Nanobody design against a Bacillales methyltransferase

How does a binder cover greasy and aromatic side chains, spread over strands and helices, while also accommodating the charged groups among them? That is the problem posed by this site on a class I SAM-dependent methyltransferase from Bacillales. Every structure here is modelled, and each verdict on binding is a prediction from the modelled interface, not a measurement.

The target sequence, possibly one domain of the protein: MPQDTETERVDLTAMPYADETFDAVICSHVLEHITEDHKAMTELCRVLKPGGWSILQVPIALNFEEILEDPTVTSPQARKEHFGQDDHVRIYNRKGFVGRLEAAGFHIVLFNLAEKYGVEEANLYGLSEKDTLYIGTKKTVPAQ

The starting nanobody: EVQLVESGGGLVQAGGSLRLSCVASGITHNLILTAWYRQPPGNERDWVATIIVDLPFYADSVKGRFTVSRDNAKNTLYLQMNSLEPEDTATYYCWDYYKKIWGQGTLVTVSS

The two are predicted to dock like this:
């Protein structure tokens, strides 16, 4: 099996893996459920090897200028009303999502697969015509 | 029905070069998210290189010596291996992340 992991079954804020364990990390539709997403993003970057890659996907509201989150909204009904799903704790915009990932140590490259290969091809990877593929790599630290 | 077939392996002296090919047959999609792995004799498979869309990624041990590329018109993934060393001796496999399938492998032997 390749050295990668799907993140749906672990506590992303405190993963039971050593630093730089994985060549690849795929984290899809998880971060919008995590109150302390900065901890999860830091952990995802921590477990990724230098030179490794990641795919990082969340629902994105392209028309938002800021991330929508409110820690006082805790009931399932209030979350559904504010964020569109009863288990979501925020709605990301693109700039905010990328900014948080970069603060956690990622360099982010974006692709629209539908523009590049057509809608049918993008749908094979679970992406719609408007969706963006977020590819993250570990930022390099300049030599001393 | 979908199959990945590697070729291009062989015996080469240290410092030499080889180009591996991985041809997909029965495929209805591009090889957008694919990788090369290798299994040295008596060891586990190790990641070598991945190409995601147009972005190549390399294990530290091969960076600067190996180049991964893709020809979508031929449904073919390539691995250009230069400055080969005896520790590059392994069976090389291609992997498609979408279909989660391996090729059958091609043996590369690097002699001193």
């Amino acid at each position: 099996m390749p050295q990668d992991t799907e993140t749906e079954r672990v506590d992303l804020t405190a993963m039971p893996y050593a630093d730089e364990t994985f060549d690849a990390v795929i984290c899809s539709h998880v971060l919008e459920h995590i109150t302390e997403d900065h901890k999860a993003m830091t952990e995802l970057c921590r477990v990724l090897k230098p030179g490794g890659w990641s795919i990082l996907q969340v629902p994105i509201a392209l028309n938002f200028e800021e991330i929508l989150e409110d820690p006082t909204v805790t009931s399932p009904q209030a979350r559904k009303e504010h964020f569109g799903q009863d288990d979501h704790v925020r709605i990301y915009n693109r700039k905010g999502f990328v900014g948080r990932l970069e603060a956690a140590g990622f360099h982010i490259v974006l692709f629209n697969l539908a523009e590049k290969y057509g809608v049918e091809e993008a749908n094979l990877y679970g992406l719609s015509e408007k969706d963006t593929l977020y590819i993250g790599t570990k930022k390099t630290v300049p030599a001393q | 029905e979908v199959q990945l077939v590697e070729s291009g392996g062989g015996l080469v002296q240290a410092g030499g070069s080889l180009r591996l090919s991985c041809v997909a047959s029965g495929i209805t999609h591009n090889l957008i998210l694919t990788a090369w792995y290798r299994q040295p004799p008596g060891n586990e498979r190790d990641w070598v290189a991945t190409i995601i869309v147009d972005l190549p990624f390399y294990a530290d041990s091969v960076k600067g010596r190996f180049t991964v590329s893709r020809d979508n018109a031929k449904n073919t993934l390539y691995l250009q291996m230069n400055s080969l060393e005896p520790e590059d001796t392994a069976t090389y496999y291609c992997w498609d992340y979408y279909k989660k399938i391996w090729g059958q492998g091609t043996l590369v032997t690097v002699s001193s």

Residues are numbered sequentially along each chain, not by an antibody scheme. All changes are in the nanobody, whose binding loops are CDR1, CDR2 and CDR3. Each design is built on the running best and compared with it, beginning with the starting sequence.

Q: What happens with His29 to Trp and Leu33 to Phe in CDR1, plus Thr50 to Met in CDR2?

A: The design ranks worse and is dropped. His29 lay against target Leu124, Leu33 against target Trp53 and Ile55, and Thr50 against that same tryptophan. All the replacements are larger, so crowding is conceivable, but the model finds no reliable placement to show it.

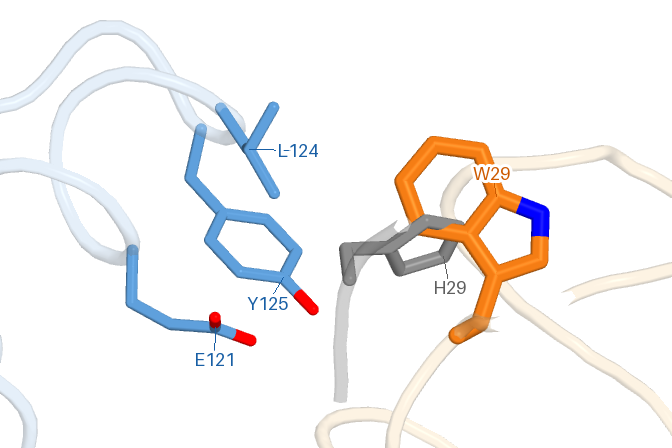
His29 to Trp near target Glu121, Leu124 and Tyr125, with the old side chain gray, the new one orange and target residues blue. Each close-up shows one of several predicted models, with close polar atoms joined by dashes; only those that persist from model to model count as bonds in the text.

Q: How do Val53 to His and Tyr58 to Met in CDR2 fare with Lys100 to Arg in CDR3?

A: They underperform in silico. Val53 nestled against target Phe111, Lys116 and Tyr117, while Tyr58 only grazed target Gly51 and Lys100 had no lasting contact. A bigger, more polar histidine may suit the valine's spot poorly, though the binding geometry is too uncertain to tell.

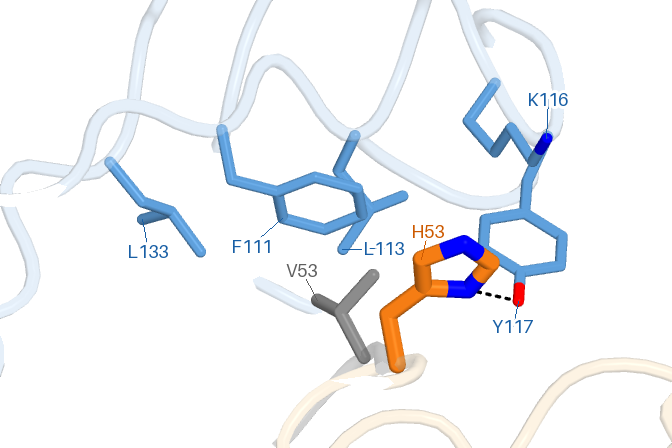
Val53 to His near target Phe111, Lys116 and Tyr117.

Q: What does Leu33 to Phe do alone?

A: Predicted binding is improved, making this the running best. Leucine touched target Trp53 and Ile55, whereas phenylalanine reaches target Leu113, Tyr125 and Leu133. The larger, flat ring probably fills this hydrophobic region better, and it evidently does not account by itself for the first design's setback.

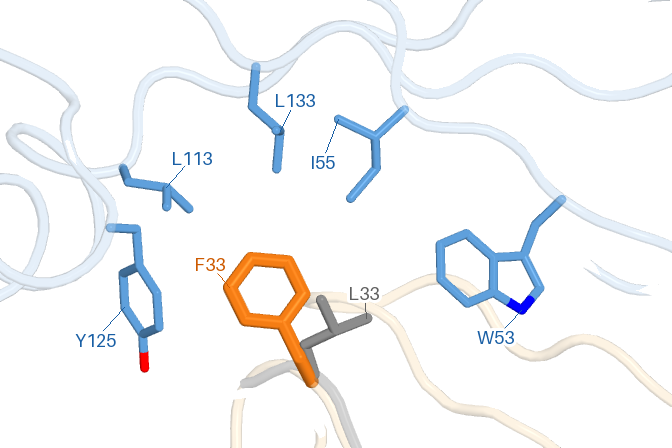
Leu33 to Phe among target Trp53, Ile55, Leu113, Tyr125 and Leu133.

Q: What follows from Val53 to Thr and Phe57 to Arg in CDR2, with Tyr98 to Phe in CDR3?

A: Predicted binding is weaker. Arg57 hydrogen-bonds to target Thr137 and the backbone of target Pro50 and Lys138, but gives up the phenylalanine's contact with target Trp53. Thr53 keeps target Phe111 and loses Lys116, while Phe98 keeps target Tyr125 and loses Leu124. The new hydrogen bonds may not repay the lost packing.

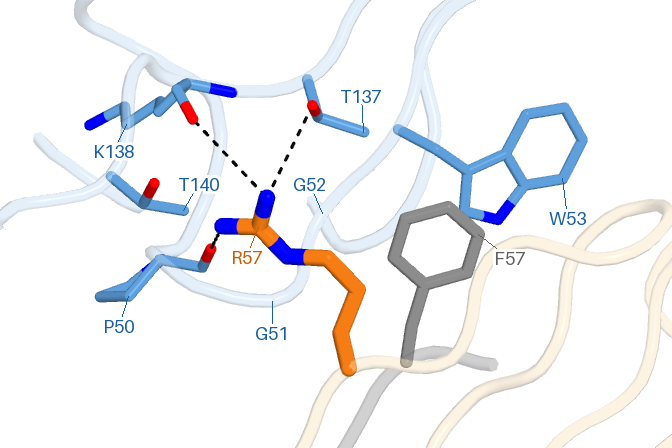
Phe57 to Arg near target Pro50, Trp53, Thr137 and Lys138.

Q: What is the effect of Trp95 to Val in CDR3?

A: Predicted binding is essentially unchanged, and Trp95 stays. Neither side chain touches the target consistently here, which may explain the tolerance. Hydrogen bonds appear from binder Tyr37 and Tyr98 to the target backbone, without evident benefit.

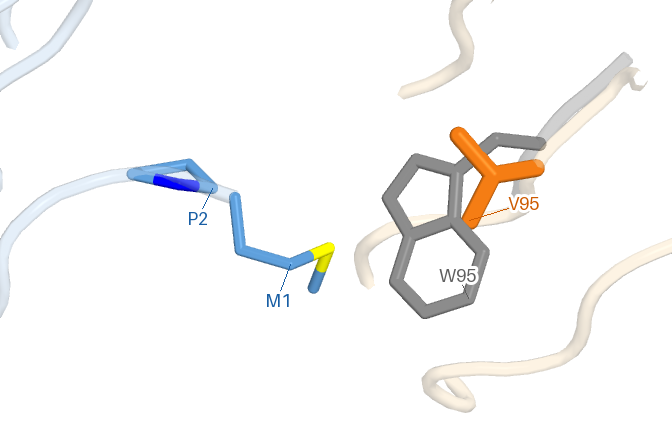
Trp95 to Val near target Met1 and Pro2.

Q: How does a design with Thr50 to Ser and Phe57 to Met in CDR2, and Tyr97 to Glu in CDR3, compare?

A: It outperforms the running best in silico, and all three changes carry forward. Ser50 lets go of target Trp53, while flexible Met57 preserves the phenylalanine's contacts with target Trp53 and Thr137. Glu97 still touches that tryptophan but loses target Pro2 and sits near the like-charged target Asp4. Binder Phe33 now meets target Trp53 and Ile55, so better seating of its ring may contribute, but no single change can be credited.

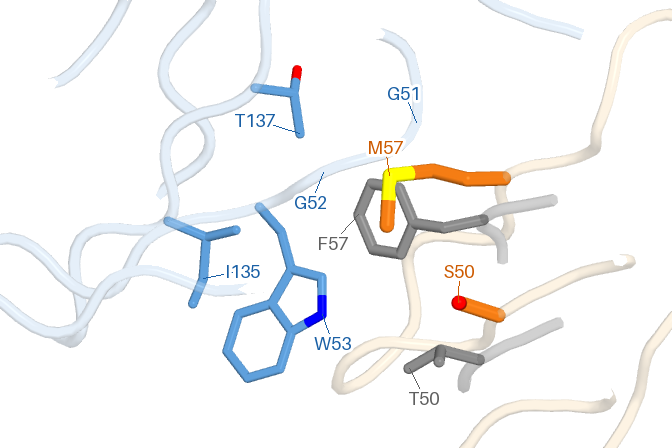
Phe57 to Met and Thr50 to Ser near target Trp53, Ile135 and Thr137.

Q: Does Asp54 to Glu in CDR2 make a difference?

A: The design ranks about the same, so Asp54 remains. The longer acid trades contact with target Phe111 for contact with target Lys116, and both form a salt bridge to that lysine. Either length seems able to deliver the charge.

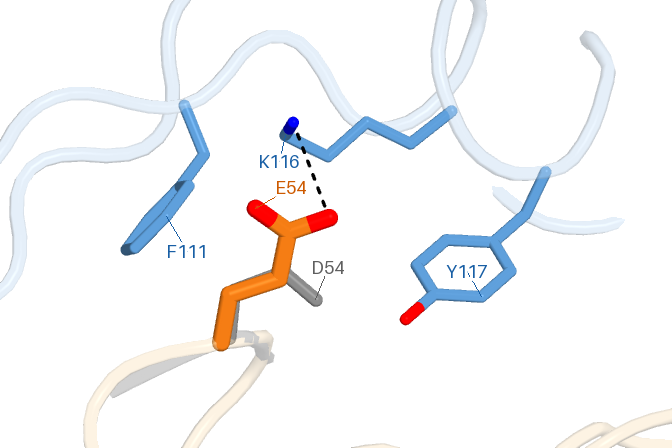
Asp54 to Glu near target Phe111, Lys116 and Tyr117.

Q: What comes of His29 to Ser in CDR1?

A: Predicted binding is reduced. Histidine brushed target Glu121, Leu124 and Tyr125, but serine only skims Glu121, and binder Ile32 loses its contact with that glutamate. Even light coverage of this helical surface appears useful.

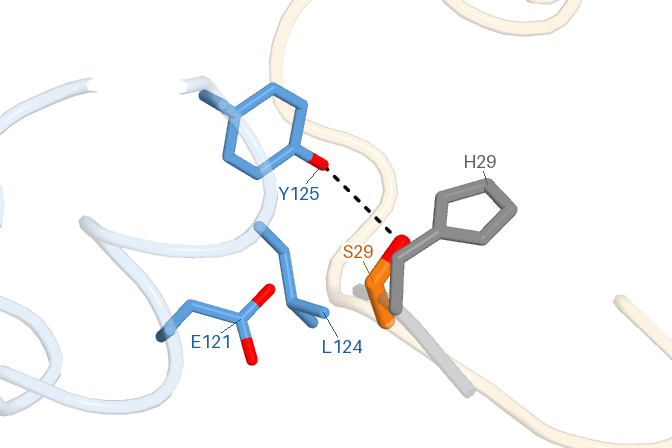
His29 to Ser near target Glu121, Leu124 and Tyr125.

Q: What if Glu97 goes back to Tyr in CDR3?

A: Predicted binding holds level, and Glu97 stays. Tyrosine removes the like-charge pairing with target Asp4 and rests on target Ala24 as well as Trp53. The contacts do not explain why this brings no gain, but the tie suggests Glu97 did not drive the earlier improvement.

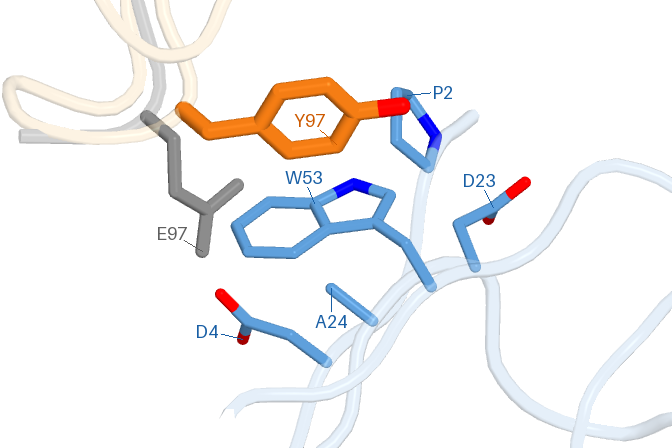
Glu97 to Tyr near target Asp4, Ala24 and Trp53.

Q: How do Thr28 to Ser and Ile32 to Glu in CDR1 combine with Asp54 to Tyr and Leu55 to Met in CDR2?

A: The design ranks far worse, with no dependable pose. Ile32 sat against target Leu113, Tyr117, Glu121 and Tyr125, where a glutamate would face both greasy groups and another acid. Tyr54 cannot reproduce the salt bridge to target Lys116. These are likelier causes than replacing Thr28 and Leu55, which made only glancing contacts.

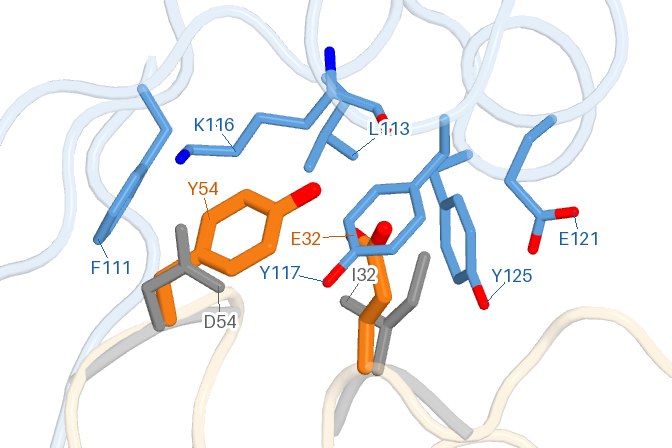
Ile32 to Glu and Asp54 to Tyr, overlaid on the earlier pose, near target Lys116, Tyr117, Glu121 and Tyr125.

Q: What about Phe33 to Asp in CDR1, Asp54 to Gln in CDR2 and Glu97 to Lys in CDR3?

A: Predicted binding is much weaker, and the nanobody cannot be placed reliably. Asp33 would put a charge where the ring met target Trp53, Ile55, Tyr125 and Leu133, and Gln54 removes the charge paired with target Lys116. Lys97 might complement target Asp4, but any benefit is hidden.

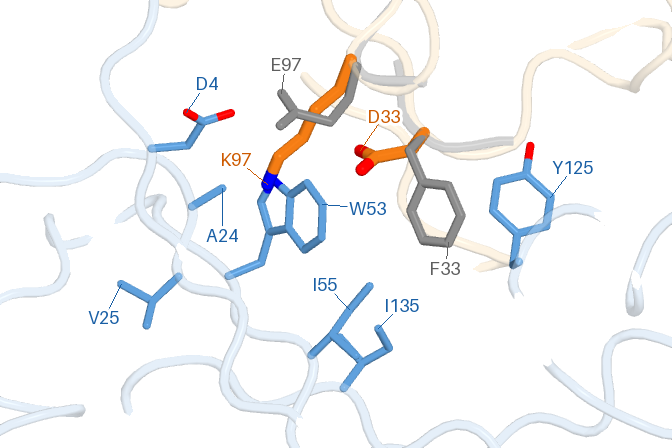
Phe33 to Asp and Glu97 to Lys, overlaid on the earlier pose, near target Asp4, Trp53, Ile55 and Tyr125.

Q: How does Ile52 to Glu in CDR2 fare?

A: It is predicted to weaken binding greatly. Isoleucine lay on target Trp53 and Ile135. In an altered pose, glutamate instead touches target Phe111, forms a salt bridge with target Lys116 and hydrogen-bonds to target Tyr117. The original nonpolar patch probably cannot accommodate a charge, and the new bonds do not compensate.

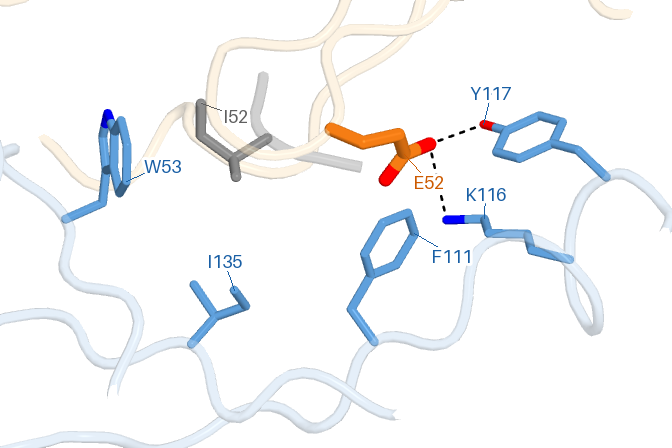
Ile52 to Glu with target Trp53, Phe111, Lys116, Tyr117 and Ile135.

Q: What results from Ile32 to Asn in CDR1, Val53 to Ile in CDR2 and Tyr98 to Phe in CDR3?

A: This design underperforms in silico. Asn32 hydrogen-bonds to target Tyr117 and Glu121 but forfeits the isoleucine's packing against target Leu113, Glu121 and Tyr125. Ile53 keeps the valine's partners, while Phe98 again loses target Leu124. Reduced nonpolar contact with the helices is a plausible cause.

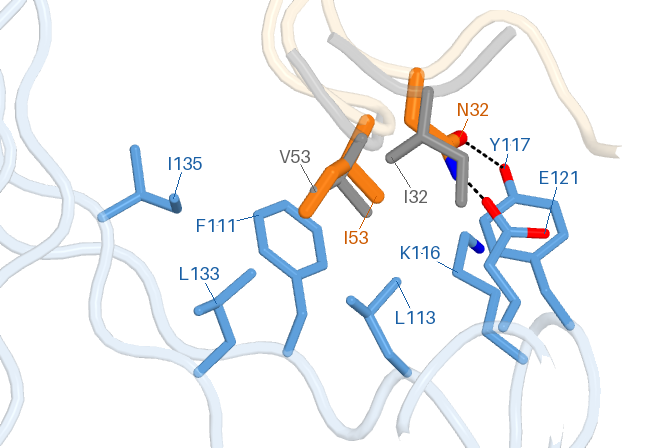
Val53 to Ile and Ile32 to Asn near target Phe111, Leu113, Tyr117 and Glu121.

Q: Where does a design land with Asn30 to Ser and Phe33 to Ile in CDR1, Leu55 to Val in CDR2 and Trp95 to Pro in CDR3?

A: It ranks far worse and yields no trustworthy complex. Smaller side chains replace Asn30, which hydrogen-bonded to target Glu121, Phe33 in the hydrophobic center, and Leu55, which lightly touched the target's strands. Trp95 was resting on target Met1 and Pro2, and proline could distort the nanobody's backbone there. These effects cannot be separated.

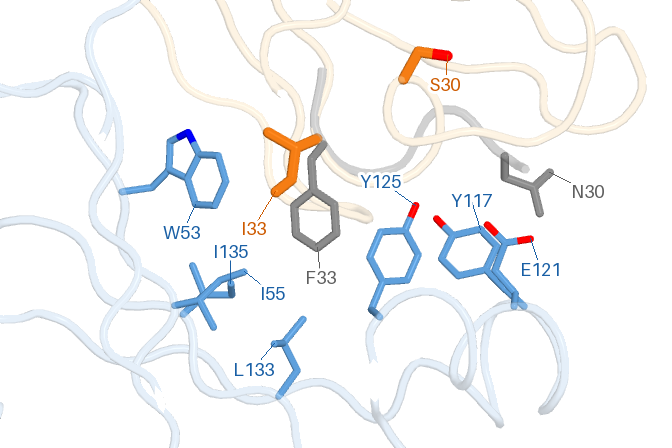
Phe33 to Ile and Asn30 to Ser, overlaid on the earlier pose, near target Trp53, Glu121 and Tyr125.

Q: What happens with Asn30 to His in CDR1, Asp54 to Glu in CDR2, and Glu97 to Tyr and Lys99 to Arg in CDR3?

A: Predicted binding is stronger, and this becomes the running best. Like asparagine, His30 touches target Tyr117 and hydrogen-bonds to target Glu121 through both backbone and side chain, while binder His29 settles against target Glu121 and Leu124. Glu54 keeps the bridge to target Lys116, Tyr97 stays on target Trp53, and position 99 remains without steady contact. Glu54 and Tyr97 were each neutral alone, so His30 is a reasonable candidate, but Arg99 or the combination could be responsible.

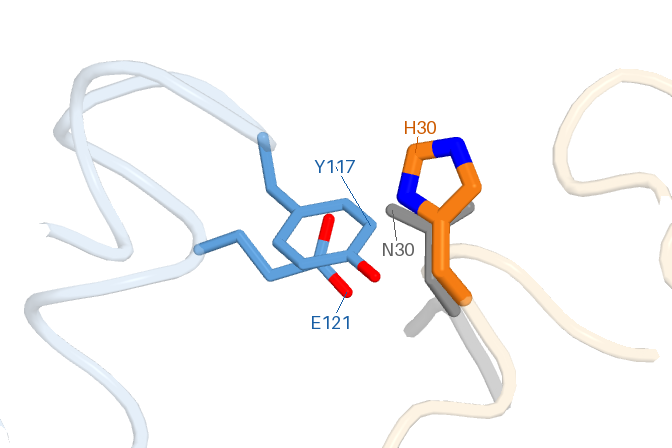
Asn30 to His beside target Tyr117 and Glu121.

Q: How do Leu31 to Ile in CDR1, Ile52 to Arg and Leu55 to Met in CDR2, and Tyr98 to Lys in CDR3 perform?

A: Predicted binding is sharply reduced, with no credible pose. Leu31 had no stable contact, and Leu55 touched target Val109. Charges replace both Ile52, on target Trp53 and Ile135, and Tyr98, on target Tyr125. The result fits the idea that position 52 needs a nonpolar group, without isolating it.

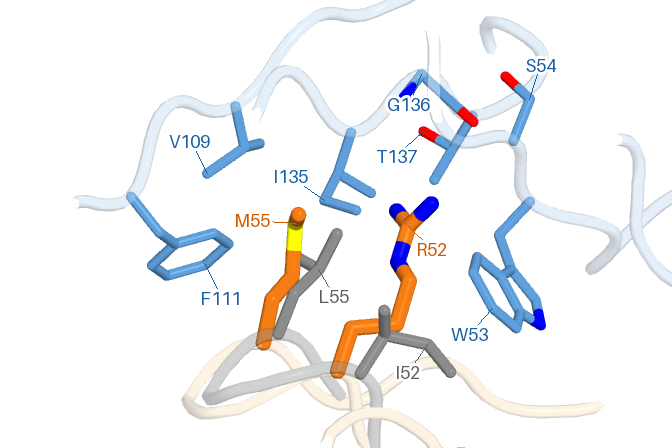
Ile52 to Arg and Leu55 to Met, overlaid on the earlier pose, near target Trp53, Val109 and Ile135.

Q: What does Phe33 to Ile in CDR1 do alone?

A: It underperforms by a wide margin in silico. Isoleucine retains target Trp53 but loses target Ile55, Tyr125 and Leu133, and binder Tyr37 loses its hydrogen bond to target Asp23. Together with the leucine comparison, this suggests that being hydrophobic is not enough here: the ring's reach and shape matter.

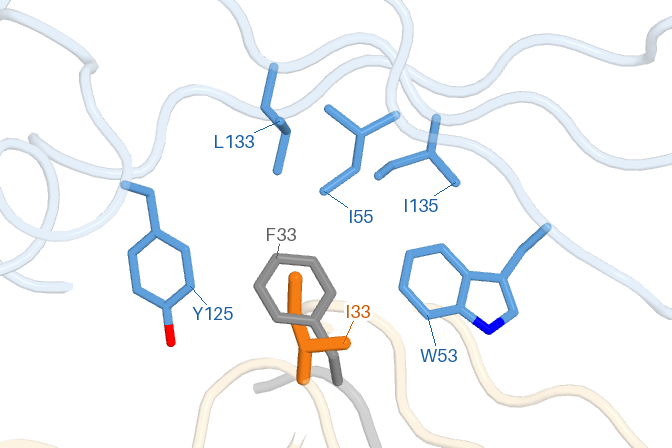
Phe33 to Ile among target Trp53, Ile55, Tyr125 and Leu133.

Q: What is the outcome of His30 to Leu and Ile32 to Asn in CDR1, with Leu55 to Ile in CDR2?

A: Predicted binding is far weaker. Leu30 still bonds to target Glu121 through its backbone but lacks the side-chain hydrogen bond. Asn32 swaps packing on target Glu121 and Tyr125 for hydrogen bonds, and binder Phe33 loses target Leu133. The new contact from binder Ile55 to target Ile135 apparently cannot offset this reversal of polar and greasy groups in CDR1.

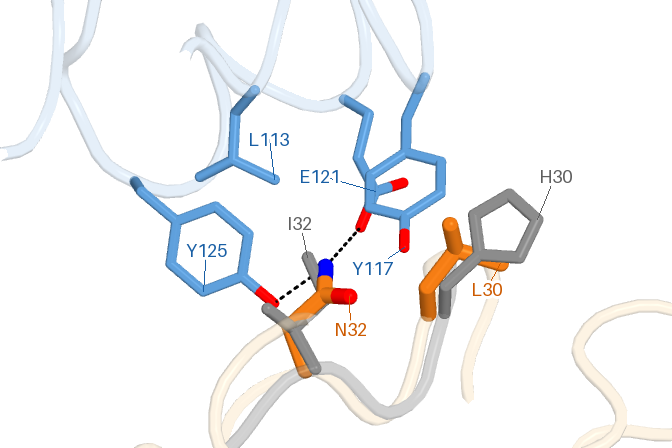
His30 to Leu and Ile32 to Asn near target Tyr117, Glu121 and Tyr125.

The overall best is the design that introduced His30. It differs from the start by Asn30 to His, Leu33 to Phe, Thr50 to Ser, Asp54 to Glu, Phe57 to Met and Lys99 to Arg. It ranks far better than the start, and its interface is predicted with confidence.

Its sequence: EVQLVESGGGLVQAGGSLRLSCVASGITHHLIFTAWYRQPPGNERDWVASIIVELPMYADSVKGRFTVSRDNAKNTLYLQMNSLEPEDTATYYCWDYYRKIWGQGTLVTVSS

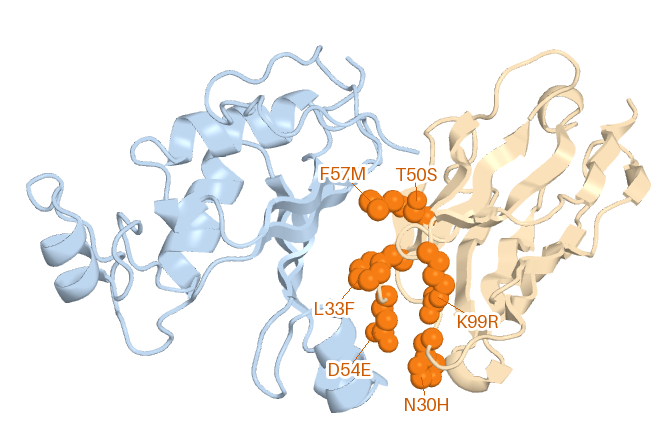
The whole final complex, with the target pale blue, the nanobody pale orange and side chains that differ from the start as orange spheres.

The predictions favor a binder with a hydrophobic center. The clearest preferences are phenylalanine at position 33, spanning target Trp53, Ile55, Tyr125 and Leu133, and nonpolar isoleucine at 52, on target Trp53 and Ile135. Histidine is preferred to serine at 29, covering target Glu121 and Leu124.

Evidence from combined changes also favors Ile32 and Tyr98 against the target's helices, Val53 on target Phe111, and Met57 on target Trp53. Around this center, the better-ranked designs keep a hydrogen-bonding side chain at 30 for target Glu121 and an acid, either Asp or Glu, at 54 for target Lys116. Position 95 tolerates valine, and 97 accepts glutamate or tyrosine.

The predictions argue against shrinking the side chains at 29 and 33, putting charges into the hydrophobic center, and giving up nonpolar packing to gain hydrogen bonds.